Interviewer: What is the target, and where does the binder sit?

Designer: It is the lasso peptide biosynthesis B2 protein from Enterobacteriaceae. A 65-residue minibinder lays its first and third helices across a site made of helices, strands and loops, mostly from the target's N-terminal region.

Interviewer: The target sequence is: MQWTDVMLITPDTLKITCFNKDLVVLDLLKDEYTVLENTADSFLTFQIPDPEVEAFLNGEKNCRYLHADSHNNPESFLEVRWMKPRVRIKHSSALARISALRAMLHCRHGLNRGGLMVLKRQFSQSQTSGYETKITPEVDIRIKKEIAALNSVFDLIDHENPCLVYSCALKQRLISRKIGATLVIGVRTRPFYSHAWVEVDSTVVSDDPDLRKKTSVILEC

The starting binder, our initial parent sequence, is: SQFAAALRLLLLFYGPAYSPELKAEAQAFIDRDPDPDDPEDARIFADLQRRMSRAAEEWVEAERR

Modelled complex:
């Protein structure tokens, strides 16, 4: 079922997608996911609230599962391990490293202050008209330089949500270089994973290139 | 309609944030099955969503203190 092509109107504080037959809701105010197994078809008929949905929403603060069996899916578990993208560029200037560190700290502050909603609003206020949107060899090198700089400072601080912080910081750095970058969050269920990455020219630049095929996109900004 | 579904989700996820008056206003709009293609219904939806999202933000902020 491809409900994302049919649902044109959602609240600005809740993002919704379907993975197979499961509904996933991202609460941008609380930074919480709710997974509602086997409810995607009910959602397509606009029969919300569903009593089953209502009964499960009083669960865990950050992630909720109606029917999850993560212990029986070890291959999917391995797909959750995020690692920093690799680049051949080994050296970053002091200025590039300082700029990357500032972007990382700014994104952490925004997430701590008001979560994904604050960051989404900040990114939506940015003007990207006239920004580079094609990955030429010159743009590719600039992207890789920003990745190298961010990699050189990223592990100086422990992160609770490393892929999200990294992706937000990389997007901020690329935007500052007038490169049109999109933060994307995708989800899957059984077991539940959420994953954040950056795209330029509809190409994943910070992770595996086929993430859109492996997940359902729930947020783009 | 998609307007009704969106407001039902706000009521479901943030119900404690809303006054009885705002809940009643939202429910009345939901019950008349608003038309996404009607500009007046779109205007009413935008106003309700803005007010409901504001209330939810204030409630979540208060919970964090």
């Amino acid at each position: 079922m491809q409900w994302t092509d049919v649902m044109l109107i959602t609240p600005d504080t809740l993002k919704i997608t379907c993975f197979n037959k499961d509904l996933v809701v991202l609460d941008l105010l609380k930074d919480e996911y709710t997974v509602l197994e086997n409810t995607a078809d009910s959602f397509l008929t606009f029969q919300i609230p569903d009593p089953e949905v209502e009964a499960f929403l009083n669960g865990e603060k950050n992630c909720r599962y109606l029917h999850a069996d993560s212990h029986n899916n070890p291959e999917s578990f391995l797909e959750v391990r995020w690692m920093k993208p690799r680049v051949r560029i080994k050296h970053s200037s002091a200025l590039a490293r300082i700029s990357a560190l500032r972007a990382m700290l700014h994104c952490r502050h925004g997430l701590n202050r008001g979560g994904l909603m604050v960051l989404k609003r900040q990114f939506s206020q940015s003007q990207t008209s006239g920004y580079e949107t094609k990955i030429t060899p010159e743009v590719d090198i600039r992207i890789k330089k920003e990745i190298a700089a961010l990699n050189s400072v990223f592990d100086l601080i422990d992160h609770e949500n490393p892929c999200l912080v990294y992706s937000c910081a990389l997007k901020q750095r690329l935007i500052s270089r007038k490169i049109g970058a999109t933060l994307v969050i995708g989800v899957r269920t059984r077991p539940f994973y959420s994953h954040a990455w950056v795209e330029v020219d509809s190409t994943v630049v910070s992770d595996d290139p086929d993430l859109r095929k492996k997940t359902s996109v729930i947020l783009e900004c | 309609s998609q307007f009704a579904a969106a407001l039902r989700l706000l009521l479901l996820f943030y119900g404690p944030a809303y006054s009885p008056e705002l809940k009643a206003e939202a429910q009345a709009f939901i019950d008349r099955d608003p038309d996404p293609d009607d500009p007046e219904d779109a205007r009413i939806f935008a106003d309700l969503q803005r007010r409901m999202s504001r209330a939810a933000e204030e409630w979540v902020e208060a919970e964090r203190r």

Designer: Every structure and change in binding here is computed, not measured.

Interviewer: Binder Y14, in helix 1, hydrogen-bonds to target T13 and D27 and rests against L14 and L29. Is predicted binding diminished in the Y14->R mutant?

Designer: Yes, greatly, and no reliable bound arrangement emerges. Arginine could pair with an aspartate, but it probably cannot replace a ring that fits between leucines while presenting a hydroxyl.

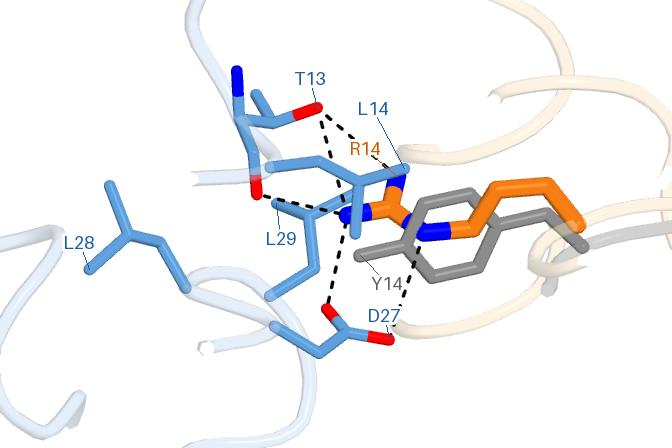
Y14->R beside target T13, L14, D27 and L29, with the old side chain gray, the new one orange and target residues blue. Here and below, any dashes link polar atoms that lie close in one sampled model; a bond that most other predictions lack is treated as absent in the text.

Interviewer: Binder A5, in helix 1, touches target F46. Does binding rise after A5->F?

Designer: Yes, it is predicted to rise, and this becomes the parent sequence. The ring reaches target I16, F43 and L57, and binder R8 gains a hydrogen bond to target N58. Phenylalanine likely fills a hydrophobic space that alanine leaves open.

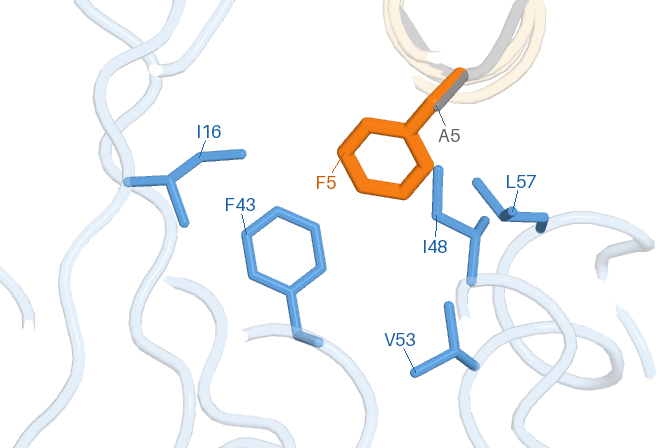
A5->F among target I16, F43 and L57, with the old binder laid onto the new pose.

Interviewer: Binder L12, further along helix 1, now lies against target F56. Is the effect of L12->P on affinity positive, negative or null?

Designer: About null in the prediction, so leucine stays. Proline still meets target F56. It usually disrupts helices, but may be tolerated this close to the end of one.

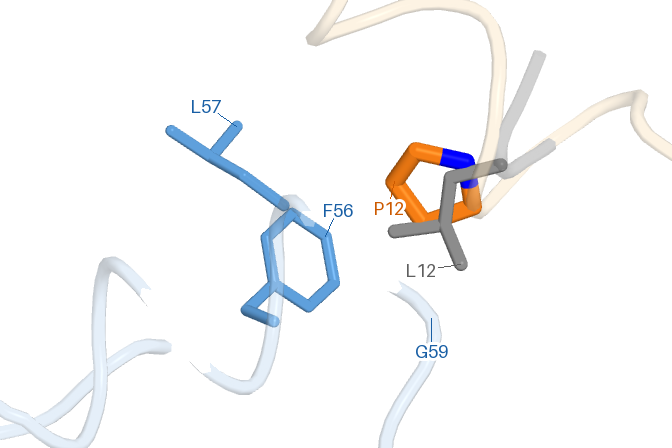
L12->P near target F56, L57 and G59.

Interviewer: Binder F5 sits in its hydrophobic patch, Y14 bonds to target T13 and D27, and Q49 in helix 3 meets target P11 and the D12 backbone. Summarise the consequence of F5->A/Y14->F/Q49->L.

Designer: Sharply reduced predicted binding, with no dependable placement. The mutant gives up a helpful ring and two hydrogen-bonding groups together, so their shares of the loss cannot be separated.

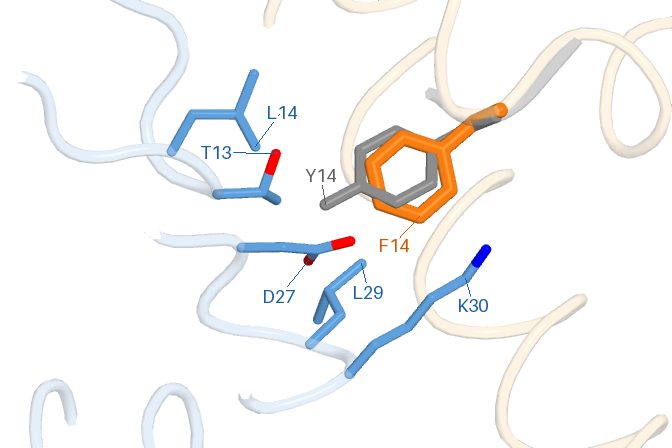
Y14->F near target T13, D27 and L29, with the mutant laid onto the earlier design's pose.

Interviewer: Binder L12 touches target F56, F13 contacts target L14, V25, D27 and F56, and E57 forms a salt bridge with target R121. Does L12->A/F13->Y/E57->D diminish binding?

Designer: Yes, predicted binding is much diminished, and the binder shifts. Tyrosine keeps the ring's contacts and bonds to target T34, but alanine only grazes the surface, and aspartate sits by target P11 and D12. Lost packing and the lost salt bridge may both contribute.

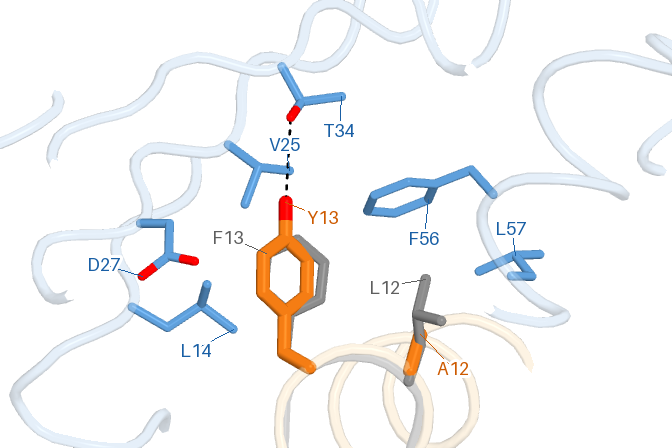
F13->Y and L12->A near target V25, T34 and F56, with the old binder laid onto the new pose.

Interviewer: Binder F3, early in helix 1, leans on target I9, while binder Y14 and Q49 make the hydrogen bonds already described. Determine whether binding rises after F3->H/Y14->F/Q49->L.

Designer: No, it is predicted to fall steeply, with no trustworthy pose. Both mutants containing Y14->F/Q49->L fare badly, which suggests that at least one of those polar groups matters, though neither is isolated.

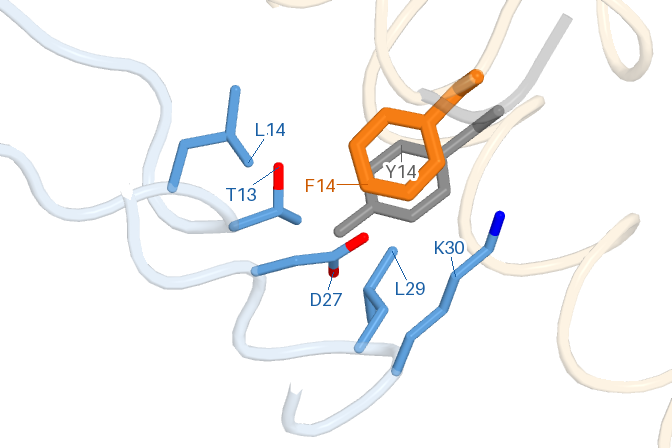
Y14->F beside target T13, L14, D27, L29 and K30.

Interviewer: In helix 1, A6 touches target T10 and P11, R8 engages target E54, L57 and N58, and L9 nestles against target L14 and L57. Which way does A6->I/R8->L/L9->H move affinity?

Designer: The computed effect is strongly negative, and the new contacts are too uncertain to read. Plausible causes include removing a salt bridge and putting a polar histidine between leucines.

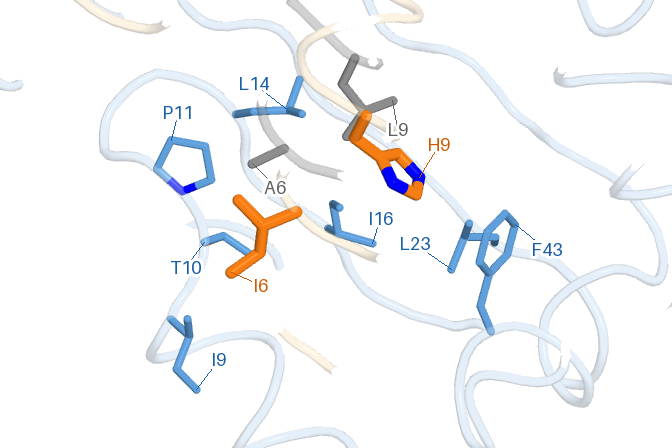
L9->H and A6->I near target T10, P11, L14 and I16.

Interviewer: Binder A56, in helix 3, only brushes target L29. Sum up what A56->G does.

Designer: Greatly reduced binding is predicted. Glycine brushes the same residue, and little changes beyond binder A6 leaving target T10, so contacts do not explain the drop. Glycine's flexibility may destabilise the helix.

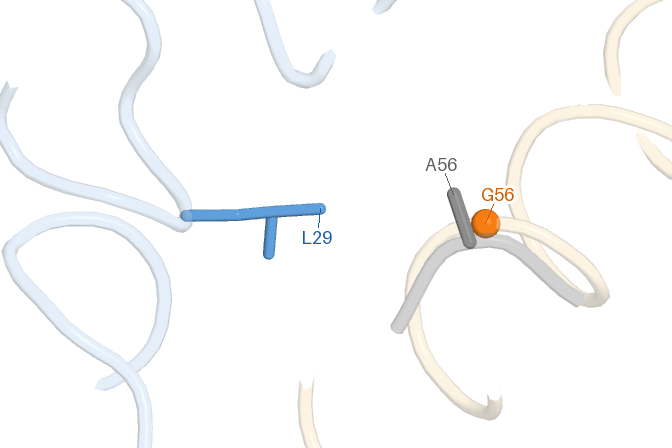
A56->G beside target L29.

Interviewer: A turn further on, binder V60 rests on target L29 and K30. Is binding diminished with V60->E?

Designer: Yes, modelled binding is diminished, although glutamate keeps both contacts and adds a salt bridge to target K30. That pairing may not repay the cost of drawing a charge out of water beside a leucine.

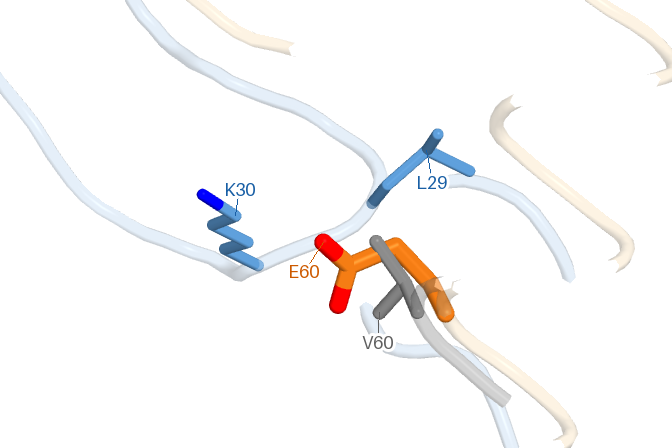
V60->E next to target L29 and K30.

Interviewer: Binder Q2 touches target I9 and bonds to its backbone. Binder L7 has no lasting contact, and P36, in a loop, skims target I9. Does binding rise after Q2->P/L7->V/P36->I?

Designer: Yes, it rises in the prediction, and all three mutations join the parent sequence. Proline meets target M1, I9 and F46, valine stays off the interface, and isoleucine grazes target M1 and I9. Binder Q49 also gains a hydrogen bond to target D12. Proline suits a helix start and may favour this nonpolar patch, but no single mutation can take the credit.

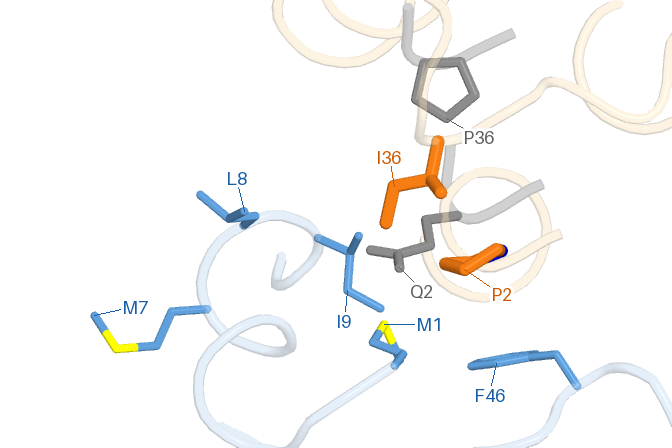
Q2->P and P36->I near target M1, I9 and F46.

Interviewer: Binder A6 touches target P11. In helix 3, F45 lies on target I9, and R64 bonds to the backbones of target L29 and R113. Is A6->F/F45->I/R64->Y positive, negative or null?

Designer: Roughly null for predicted affinity, so the parent sequence stands. The binder shifts, and its new F6 reaches target L8, I9, T10 and I16. Isoleucine makes no stable contact, and tyrosine simply rests on target L29. Gains and losses may cancel.

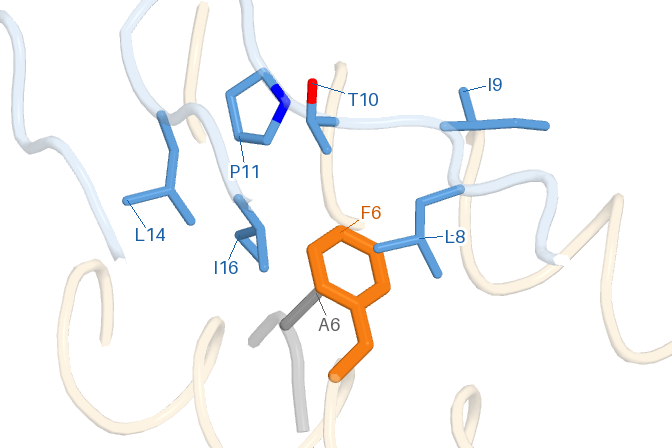
A6->F among target L8, I9, T10 and I16.

Interviewer: Binder F5 now contacts target F43, F46 and L57, while binder R8 and E57 pair with target E54 and R121 respectively. Summarise F5->E/R8->K/E57->S.

Designer: Much weaker predicted binding, in a shifted pose. Glutamate lies against target S42 and F43, lysine finds no steady partner, and serine hardly reaches the target. Both salt bridges vanish and a charge replaces a hydrophobic ring, any of which could hurt.

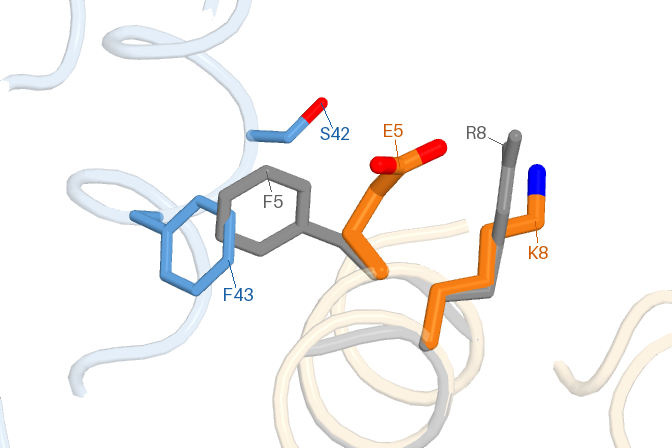
F5->E and R8->K with target S42 and F43, the old binder laid onto the new pose.

Interviewer: Besides pairing with target E54, binder R8 bonds to target N58 and lies along L57. Does R8->L alone diminish binding?

Designer: Yes, by a large predicted margin. Leucine retains the contact with target L57 but loses both polar interactions. Arginine's long, charged side chain apparently supplies something that hydrophobic contact alone cannot.

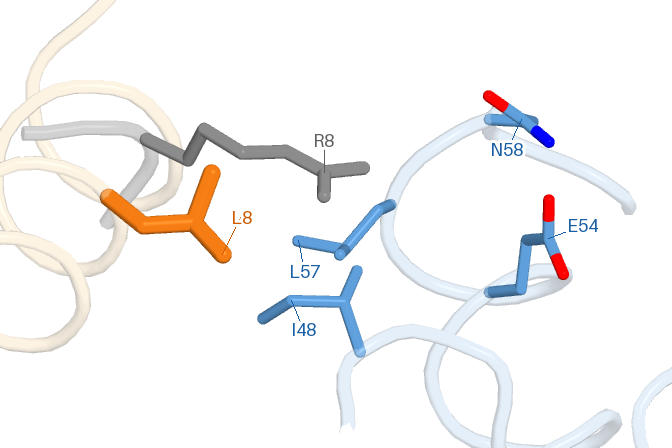
R8->L near target E54, L57 and N58.

Interviewer: Binder F45 covers target I9. Determine whether binding rises after F45->I by itself.

Designer: No, it is expected to fall. Isoleucine loses that contact, and binder Q49 loses its hydrogen bonds to target D12. The ring's reach probably helps seat helix 3, and the accompanying mutations may have compensated in the earlier triple mutant.

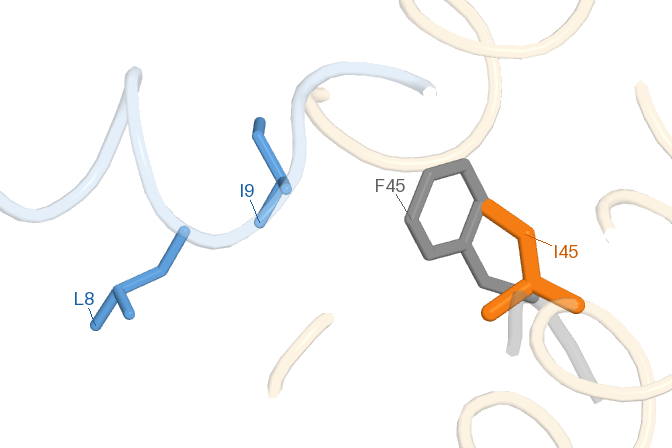
F45->I beside target L8 and I9.

Interviewer: Binder Q49 bonds to both the backbone and side chain of target D12. What is the effect of Q49->N on affinity?

Designer: Essentially null, as computed, and glutamine stays. Asparagine bonds to the same partners, suggesting that the amide matters more than the side chain's length.

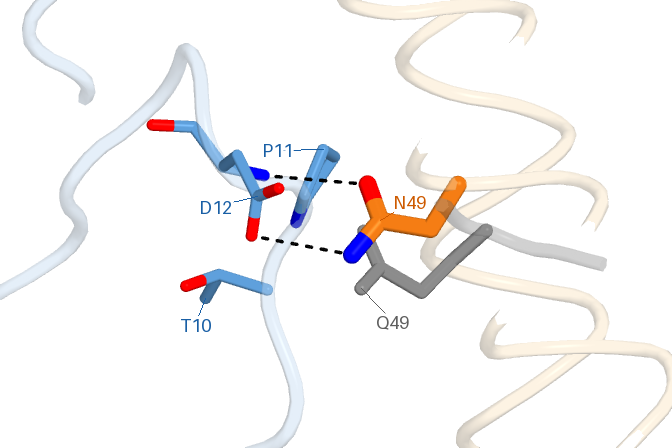
Q49->N near target T10, P11 and D12.

Interviewer: Binder F5 occupies the hydrophobic patch, R8 holds target E54 and N58, and I36 skims target M1 and I9. What is the consequence of F5->K/R8->A/I36->Y?

Designer: Heavily reduced binding in the prediction. Lysine bonds to the backbones of target F43 and F46, alanine touches target I48, and tyrosine meets target M7 and I9. These contacts seemingly cannot replace the ring and the arginine, consistent with the single mutants at those positions.

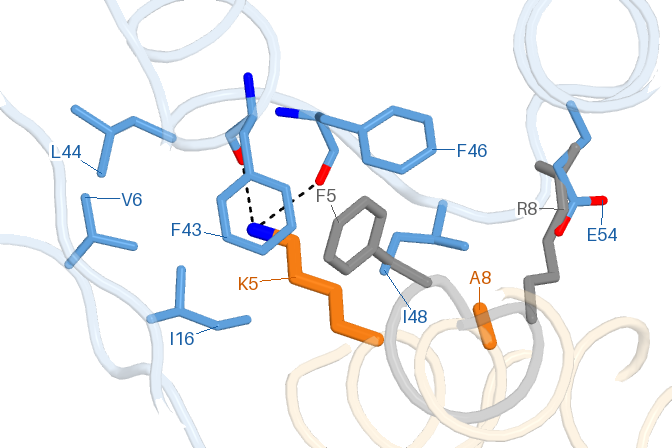
F5->K and R8->A near target F43, F46, I48 and E54.

Interviewer: Which design comes out best overall?

Designer: The one carrying Q2->P/A5->F/L7->V/P36->I. It is predicted to bind far better than the start, with a confidently modelled interface.

Its sequence is: SPFAFAVRLLLLFYGPAYSPELKAEAQAFIDRDPDIDDPEDARIFADLQRRMSRAAEEWVEAERR

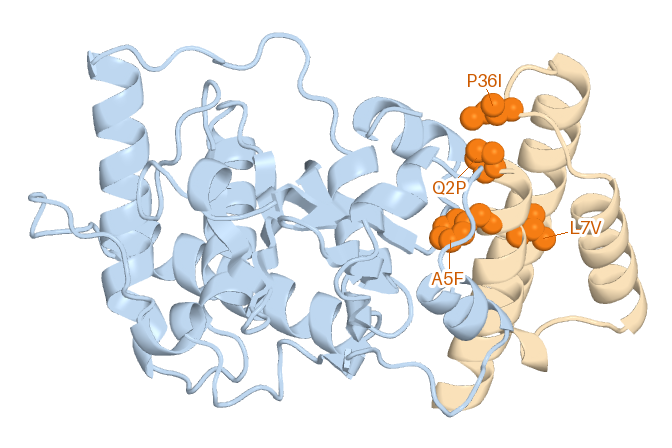
The whole final complex, with the target pale blue, the binder pale orange and side chains that differ from the start as orange spheres.

Interviewer: What does this target want from a binder?

Designer: The predictions favour a hydrophobic face on helix 1, edged with well-placed polar groups. Binder position 5 wants a large nonpolar side chain against target F43, F46 and L57. Position 8 wants arginine for target E54 and N58, and position 14 tyrosine for target T13 and D27. Binder P2, F3, L9 and F13 complete that face, though their individual contributions remain unresolved.

On helix 3, they favour a ring at 45 over target I9, an amide at 49 for target D12, alanine over glycine at 56, and a nonpolar residue at 60 against target L29. Binder E57 and R64 add polar contacts whose separate worth is unknown. They argue against charges at 5 and 60, arginine at 14, and trading away the arginine at 8. A new hydrogen bond or salt bridge does not by itself promise better predicted binding.